Side-chain changes in a nanobody against a Pseudomonas viridiflava type VI secretion protein

A helical surface that mixes aromatic and aliphatic side chains with acidic and basic ones poses a double problem: a binder must cover nonpolar atoms while compensating any charges it removes from water. The site considered here, on a type VI secretion system domain-containing protein from Pseudomonas viridiflava, is of this kind. All structures and outcomes below are predictions from a structural model, plausible but untested by experiment.

Target sequence, possibly one domain of the protein: TPFADPATRAWVAASVMPHLQTNSAPRKVEVADTQPAWEVALEAALPILRKDGLKAAVQLLKQGLQKAQGGRARFFWQFALARLCFVAKKYELAKAQLETLDQTLQESGLHAWEPDLALGVLHLLHSCCELLPQNHVVRERKEEIYRRLCHLGLEVVLE

Starting nanobody: QVQLQESGGGLVQAGGSLRLSCAKSGRSVNIYKMGWFRQAPGKEREFVAAINLFSGSTNYADSVKGRFTILRDKGMNTAYLQMNSLEPEDTAVYYCAASLDGDLLGGDDTFWGQGTQVTVSS

Structure prediction before any mutation:
């Protein structure tokens, strides 16, 4: 056969028996082991964050954002930036970026097509609100996000 | 503080299957990655599998590829490890790990469970 390697044969078998693919990506030869570029960059930025600070780490992600083609790709790179700020404990900065992403989700209708993305943005945004100094504005925003999480979570569960 | 609770371990014959679960509880913390490690008696703890809770991307140790599958629930609070075609060499205590930053082996934001025993008899 052109593929003597057992992992390659397992990938082929998983690809032609779709009824065995329930809740996860196919058991390909881990071709999907190749992470999206934004994910690779975020993980590479974490040691830089620890050694050289947030500004240095952000530059790595900004380079990827500048090269991103299309709104969906730019969304993921912007999420990676927000996540980096969150890990750096810059919750006001992370929140600002996540608010922009939330607006993008709502304006594009992407939340209807990609509920897991919407859930991820709202979860992180809620976490930022929990970790910021509490005042009237922050508490009201947190409560609003929580109500949206409940509605989005129920919709995902019901489907 | 985040608490991780493993379940699903036990004794199984070679060729059999088990599913491990790891549930996150405690303080609300946005976990980025979860994974499984294992430690056999007298050996160092070794990586088994990990999943990015946002993207769904998975990674596996070569020794388990094609046999084990890591999964997440939609609520991002539970990770599962489906273990098929188990071999005696898979016998170990299996530990769940969770990370805020994706570095499951290091950093201040990595949390560990207590472990669950998996024993594969020949």
């Amino acid at each position: 056969t052109p593929f003597a390697d057992p992992a390659t044969r397992a990938w082929v078998a998983a690809s032609v028996m779709p009824h065995l693919q329930t809740n996860s990506a196919p058991r390909k030869v881990e071709v999907a082991d190749t992470q999206p570029a934004w994910e690779v960059a975020l993980e590479a930025a974490l040691p830089i964050l620890r050694k050289d600070g947030l500004k240095a780490a952000v530059q790595l992600l900004k380079q990827g954002l500048q090269k991103a083609q299309g709104g969906r790709a730019r969304f993921f790179w912007q999420f990676a930036l927000a996540r980096l700020c969150f890990v750096a404990k810059k919750y006001e900065l992370a929140k600002a970026q996540l608010e922009t992403l939330d607006q993008t989700l709502q304006e594009s209708g992407l939340h209807a097509w990609e509920p897991d993305l919407a859930l991820g943005v709202l979860h992180l945004l809620h976490s930022c609100c929990e970790l910021l100094p509490q005042n009237h504005v922050v508490r009201e925003r947190k409560e609003e996000i929580y109500r949206r999480l409940c509605h989005l979570g129920l919709e995902v569960v019901l489907e | 503080q985040v608490q991780l609770q493993e379940s699903g371990g036990g004794l199984v014959q070679a060729g059999g299957s088990l599913r491990l679960s790891c549930a996150k509880s405690g303080r609300s913390v946005n976990i980025y990655k979860m994974g499984w490690f294992r430690q056999a008696p007298g050996k160092e703890r070794e990586f088994v599998a990990a999943i990015n809770l946002f993207s769904g991307s998975t990674n596996y140790a070569d020794s388990v590829k094609g046999r084990f599958t890591i999964l997440r629930d939609k609520g991002m609070n539970t990770a599962y490890l489906q273990m098929n075609s188990l071999e005696p060499e898979d016998t170990a205590v299996y530990y769940c790990a969770a990370s805020l930053d994706g570095d499951l082996l290091g950093g201040d934001d990595t949390f560990w469970g207590q472990g669950t025993q998996v024993t594969v008899s020949s």

Numbering is sequential along each chain rather than by an antibody scheme. Each mutant is compared with the parent sequence, meaning the best design so far. Residues belong to the nanobody unless identified as the target's.

1. S55N changes a CDR2 serine that rests against target W38 and hydrogen-bonds to target E39. Predicted affinity is lower. Asparagine keeps the hydrogen bond but leaves the tryptophan, and the binder shifts, separating F54 from target L117 and K74 from target V156. The larger amide may fit this position poorly.

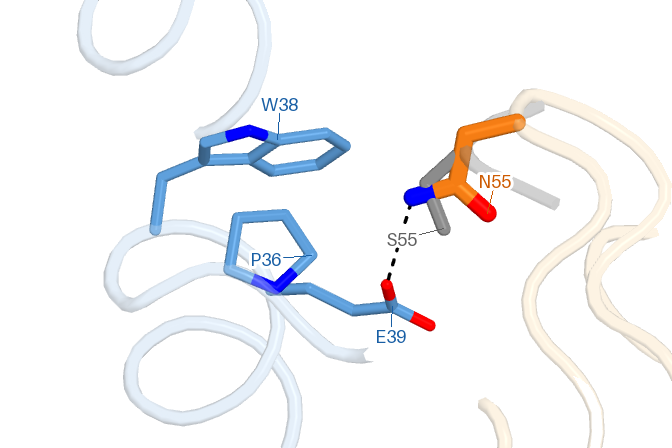
S55N near target P36, W38 and E39, with the old side chain gray, the new one orange and target residues blue. The close-ups each come from a single predicted structure, whose polar contacts are dashed; some don't hold up in repeat predictions, and the text doesn't count them.

2. F54M replaces a CDR2 ring lying among target W38, F76, F79, L117 and G120. The change is predicted to be tolerated but is not carried forward. Methionine reaches only target W38 and F79. In the shifted pose, D103 loses its salt bridge to target R50, while M76 meets target D116, perhaps offsetting some of the losses.

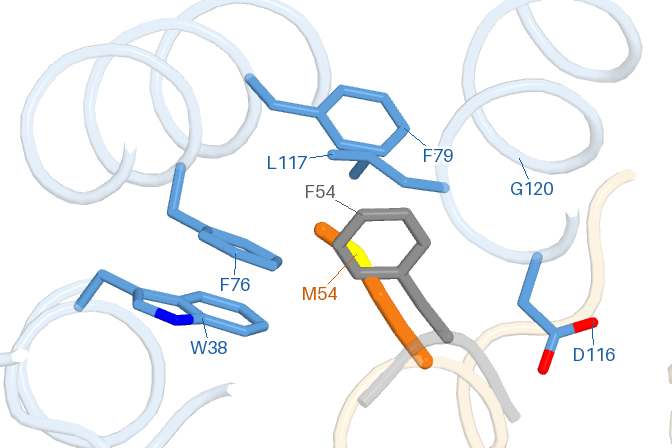
F54M among target W38, F76, F79, L117 and G120.

3. S55A removes the hydroxyl from the serine that contacts target W38 and E39. The mutant ranks about level with the parent sequence, which is retained. Alanine still touches the tryptophan, and the binder moves so that N30 leaves target F86 and K33 pairs with target E39. This salt bridge may compensate for the missing hydrogen bond.

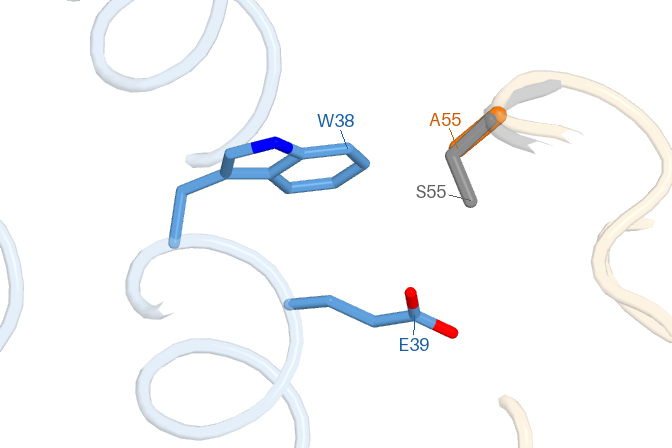
S55A beside target W38 and E39, with the old binder superimposed on the new pose.

4. S57A removes another CDR2 hydroxyl that hydrogen-bonds to target E39. Predicted affinity is much lower. The model cannot place this mutant reliably, so its contacts are unknown. The bond from S57 may be important for positioning the loop.

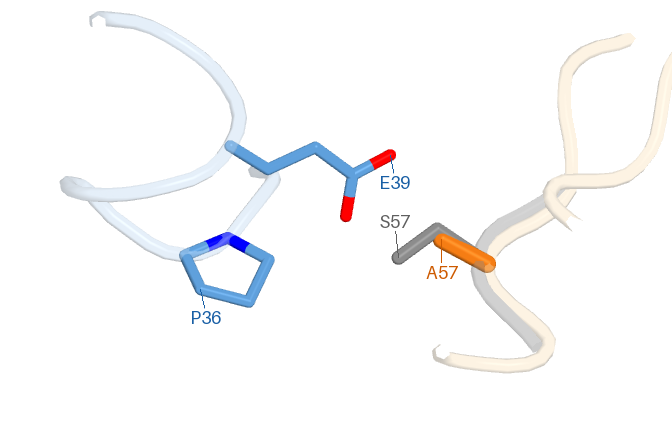
S57A near target P36 and E39, with the mutant overlaid on the parent pose.

5. N30S shortens a CDR1 residue that bonds to target R83 through both backbone and side chain and touches target F86 and L124. This mutant ranks higher and becomes the parent sequence. Serine preserves the arginine bonds, adds a backbone hydrogen bond to target S127 and lies against target H123 and L124. M76 also gains contact with target L119 and H123, suggesting that the smaller residue lets the binder settle closer to this helix.

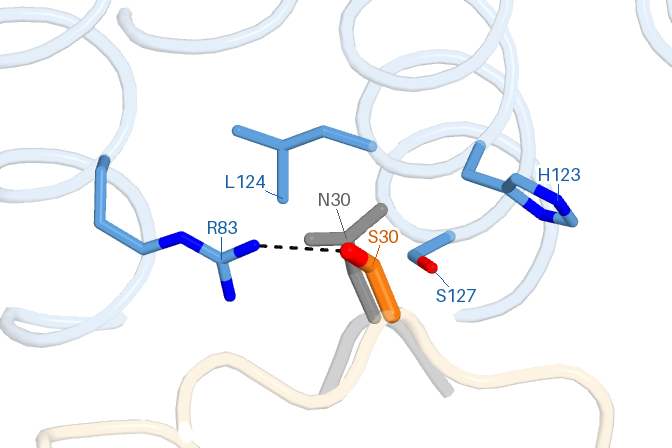
N30S with target R83, H123, L124 and S127, the old binder superimposed on the new pose.

6. F54W enlarges the ring seated among target W38, F76, F79, L117 and G120. The change is predicted to be damaging. Tryptophan loses target F76 and L117, and the displaced binder gives up a hydrogen bond between the G75 backbone and target H123. The indole is probably too bulky to sit as phenylalanine does.

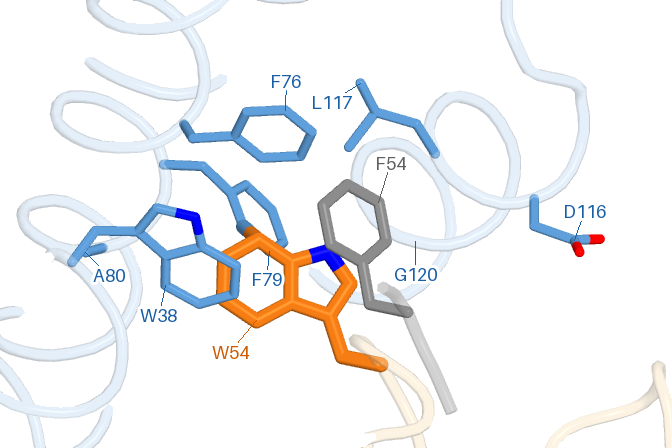
F54W among target W38, F76, F79, L117 and G120.

7. D101E lengthens a CDR3 acid that lies against target L46 and V87 and forms a salt bridge with target R50. The mutant ranks far lower. Glutamate keeps only the valine contact and pairs with target K89 instead. As the binder shifts, Y32 parts from target E43 and M76 from target H123. Since the charge is unchanged, the added length is the likely cause.

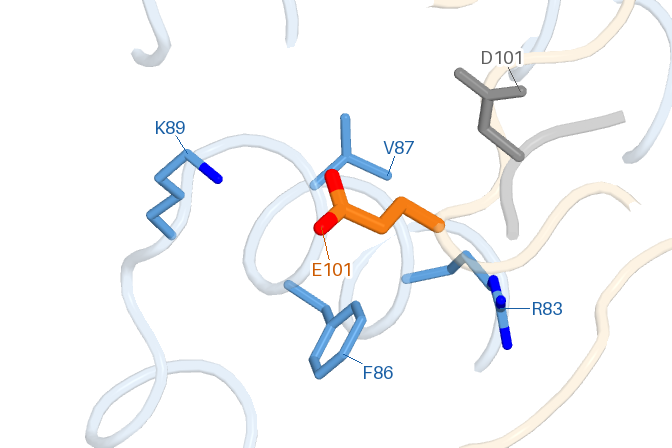
D101E with target R83, F86, V87 and K89, the old binder superimposed on the new pose.

8. Y32P replaces a CDR1 tyrosine that contacts target L42, E43 and R83 and hydrogen-bonds to the glutamate. Predicted affinity is lower. Proline touches only the arginine. The altered pose brings S57 to target Q35, but breaks backbone bonds from S30 to target R83 and from G75 to target H123. Both the missing aromatic ring and proline's backbone constraint may contribute.

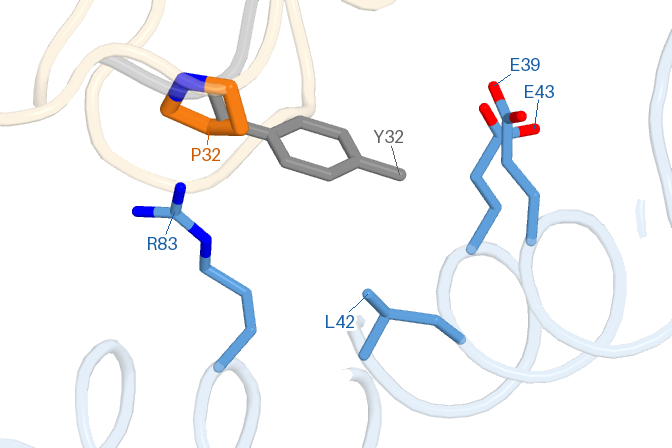
Y32P near target E39, L42, E43 and R83.

9. L100G removes a CDR3 side chain that only grazes target R83 and V87. The change is predicted to be severely damaging. Glycine's backbone bonds to target R83, but the binder moves, S30 loses target H123 and S127, and Y32 loses its bond to target E43. Leucine may support the loop's shape in a way that flexible glycine cannot.

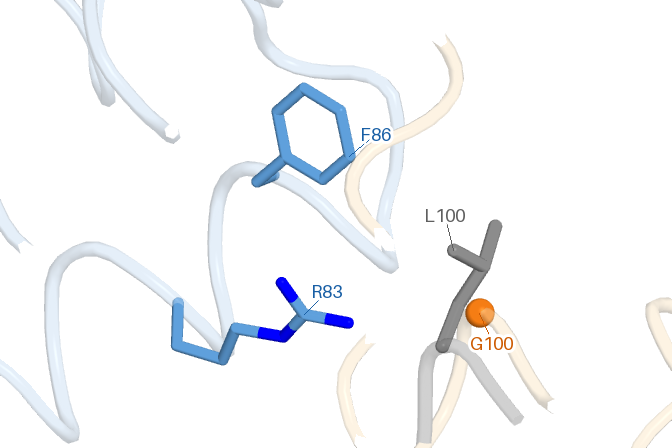
L100G beside target R83 and F86.

10. L100V puts a shorter, beta-branched residue in place of the same leucine at the edge of target R83 and V87. The mutant ranks lower. In a shifted pose, valine makes a backbone bond to target R83 and touches target F86, so the contacts do not explain the decline. Valine may supply only part of leucine's support for the loop.

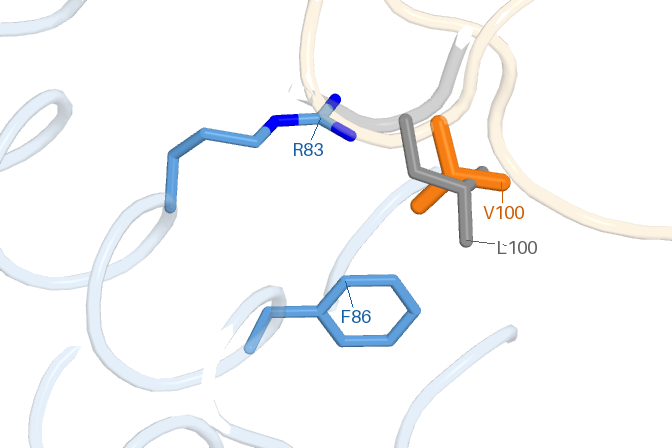
L100V beside target R83 and F86.

11. K33T replaces the CDR1 lysine that forms a salt bridge with target E43. Predicted affinity is far lower. Threonine finds no stable partner on the target, and neighbouring Y32 loses its hydrogen bond to the same glutamate. A short, neutral residue apparently lacks the reach and charge to engage this acid.

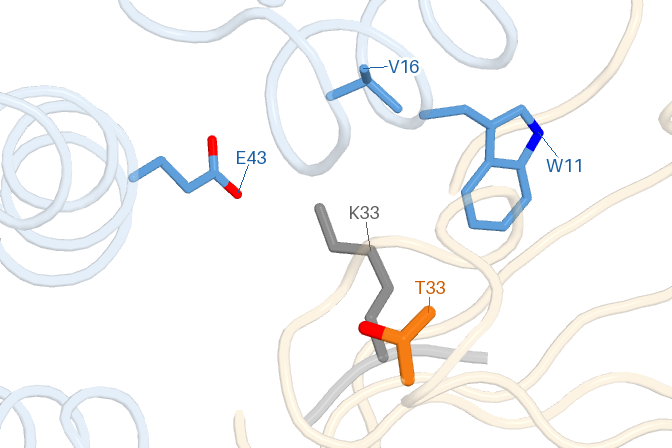
K33T with target W11, V16 and E43.

12. V29I adds a carbon to a CDR1 residue in marginal contact with target F86 and S127. The change is predicted to be advantageous and joins N30S in the parent sequence. Isoleucine rests against target F86 in an adjusted pose. Better nonpolar contact probably outweighs the loss of the G75 backbone bond to target H123.

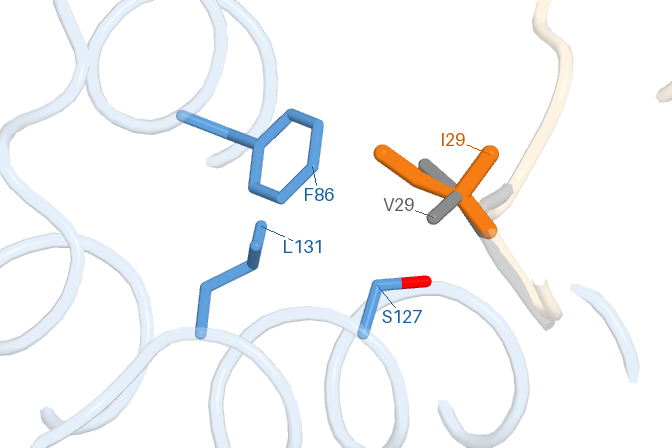
V29I near target F86, S127 and L131.

13. D101N neutralizes the aspartate that touches target L46 and V87 and pairs with target R50. Predicted affinity is essentially unchanged, and aspartate is kept. Asparagine loses the salt bridge but holds both nonpolar contacts. Together with D101E, this suggests that size matters more than charge here, perhaps because D103 also pairs with the arginine.

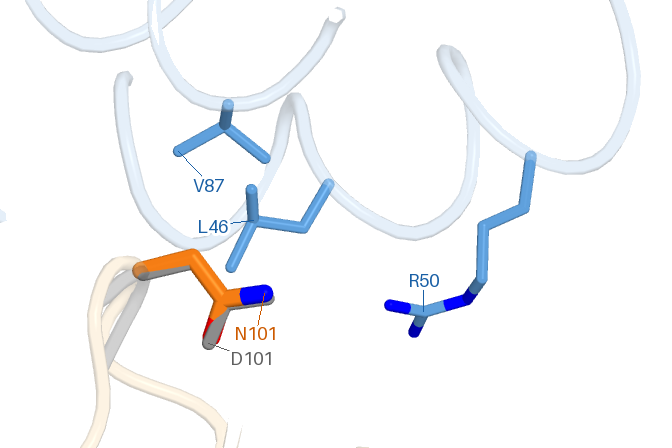
D101N beside target L46, R50 and V87.

14. R27G removes a CDR1 side chain that just brushes target L131. The mutant ranks lower. Glycine makes no lasting contact, and the binder shifts: S28 gains target S127 and E130, G75 regains its bond to target H123, and S30 leaves that histidine. These exchanges offer no clear explanation, although greater loop flexibility could be costly.

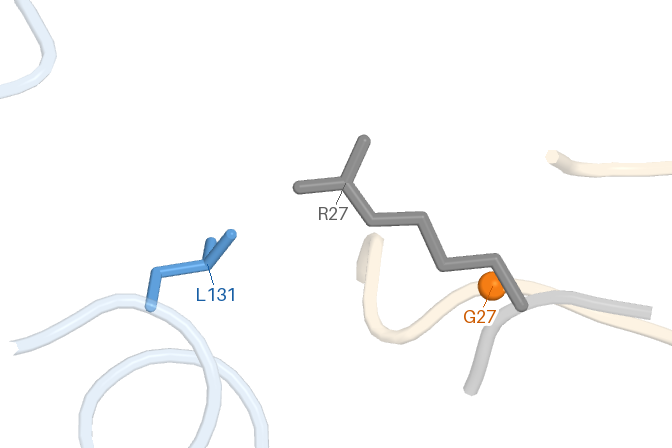
R27G near target L131.

15. S55D introduces a carboxylate where serine touches target W38 and bonds to target E39. The change is predicted to be highly damaging. No dependable bound arrangement emerges. Repulsion from the glutamate probably adds to the size penalty suggested by asparagine, whereas small, neutral alanine incurs neither.

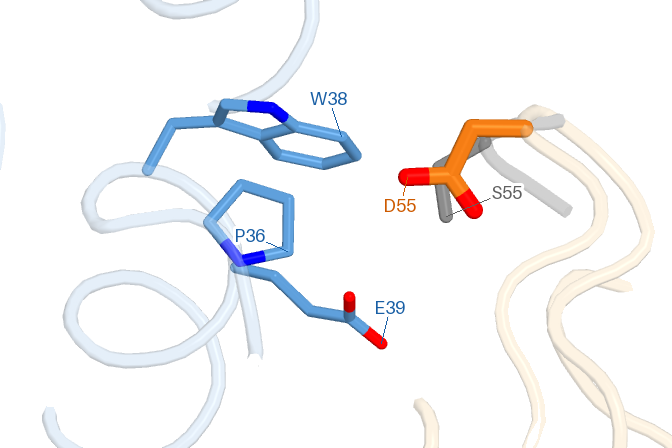
S55D near target P36, W38 and E39.

16. N52R replaces a CDR2 asparagine that touches and hydrogen-bonds to target E39. Predicted affinity is higher, and the change is kept. Arginine stays against that glutamate and forms salt bridges with both target E39 and E43. Its charge and reach appear to outweigh what the shifted pose loses: the M76 contact with target L119 and an L100 backbone bond to target R83.

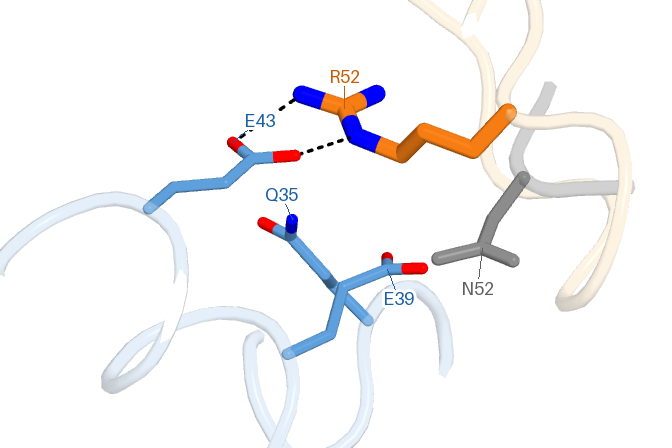
N52R with target Q35, E39 and E43.

The best design combines V29I, N30S and N52R. It ranks far higher than the starting nanobody, and its interface is modelled with confidence.

Final sequence: QVQLQESGGGLVQAGGSLRLSCAKSGRSISIYKMGWFRQAPGKEREFVAAIRLFSGSTNYADSVKGRFTILRDKGMNTAYLQMNSLEPEDTAVYYCAASLDGDLLGGDDTFWGQGTQVTVSS

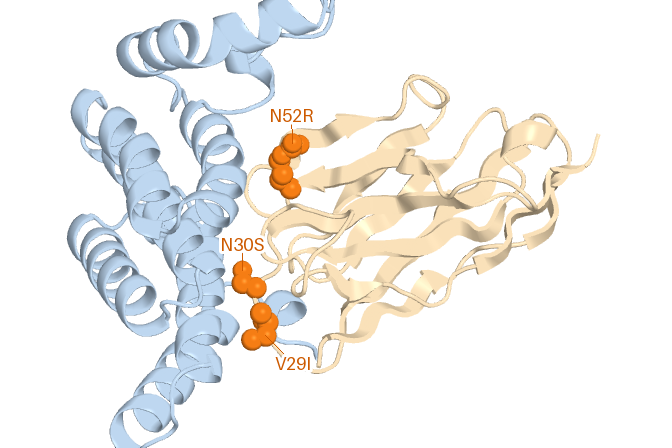
The whole final complex, with the target pale blue, the binder pale orange and side chains that differ from the start as orange spheres.

The predictions favor positive charge and hydrogen-bond donors around target E39 and E43. R52 spans both acids, S57 and Y32 supply hydroxyls, and lysine is strongly preferred to threonine at position 33, although its salt bridge is absent from the final model. Position 55 needs a small, neutral side chain. The hydrophobic patch around target W38, F76 and F79 suits phenylalanine at position 54, with methionine tolerated.

In CDR1, the predictions favor a small polar residue at position 30, bonding to target R83 and S127, and isoleucine at position 29, which lies against target L131 in the final pose. In CDR3, position 101 needs an aspartate-sized side chain, charged or not, while D103 and D109 pair with target R50 and K89, respectively. The changes to avoid, on these predictions, are an acid at 55, added bulk at 54, 55 or 101, alanine at 57, proline at 32, and trimming R27 or L100, which appear to matter despite scant contact with the target.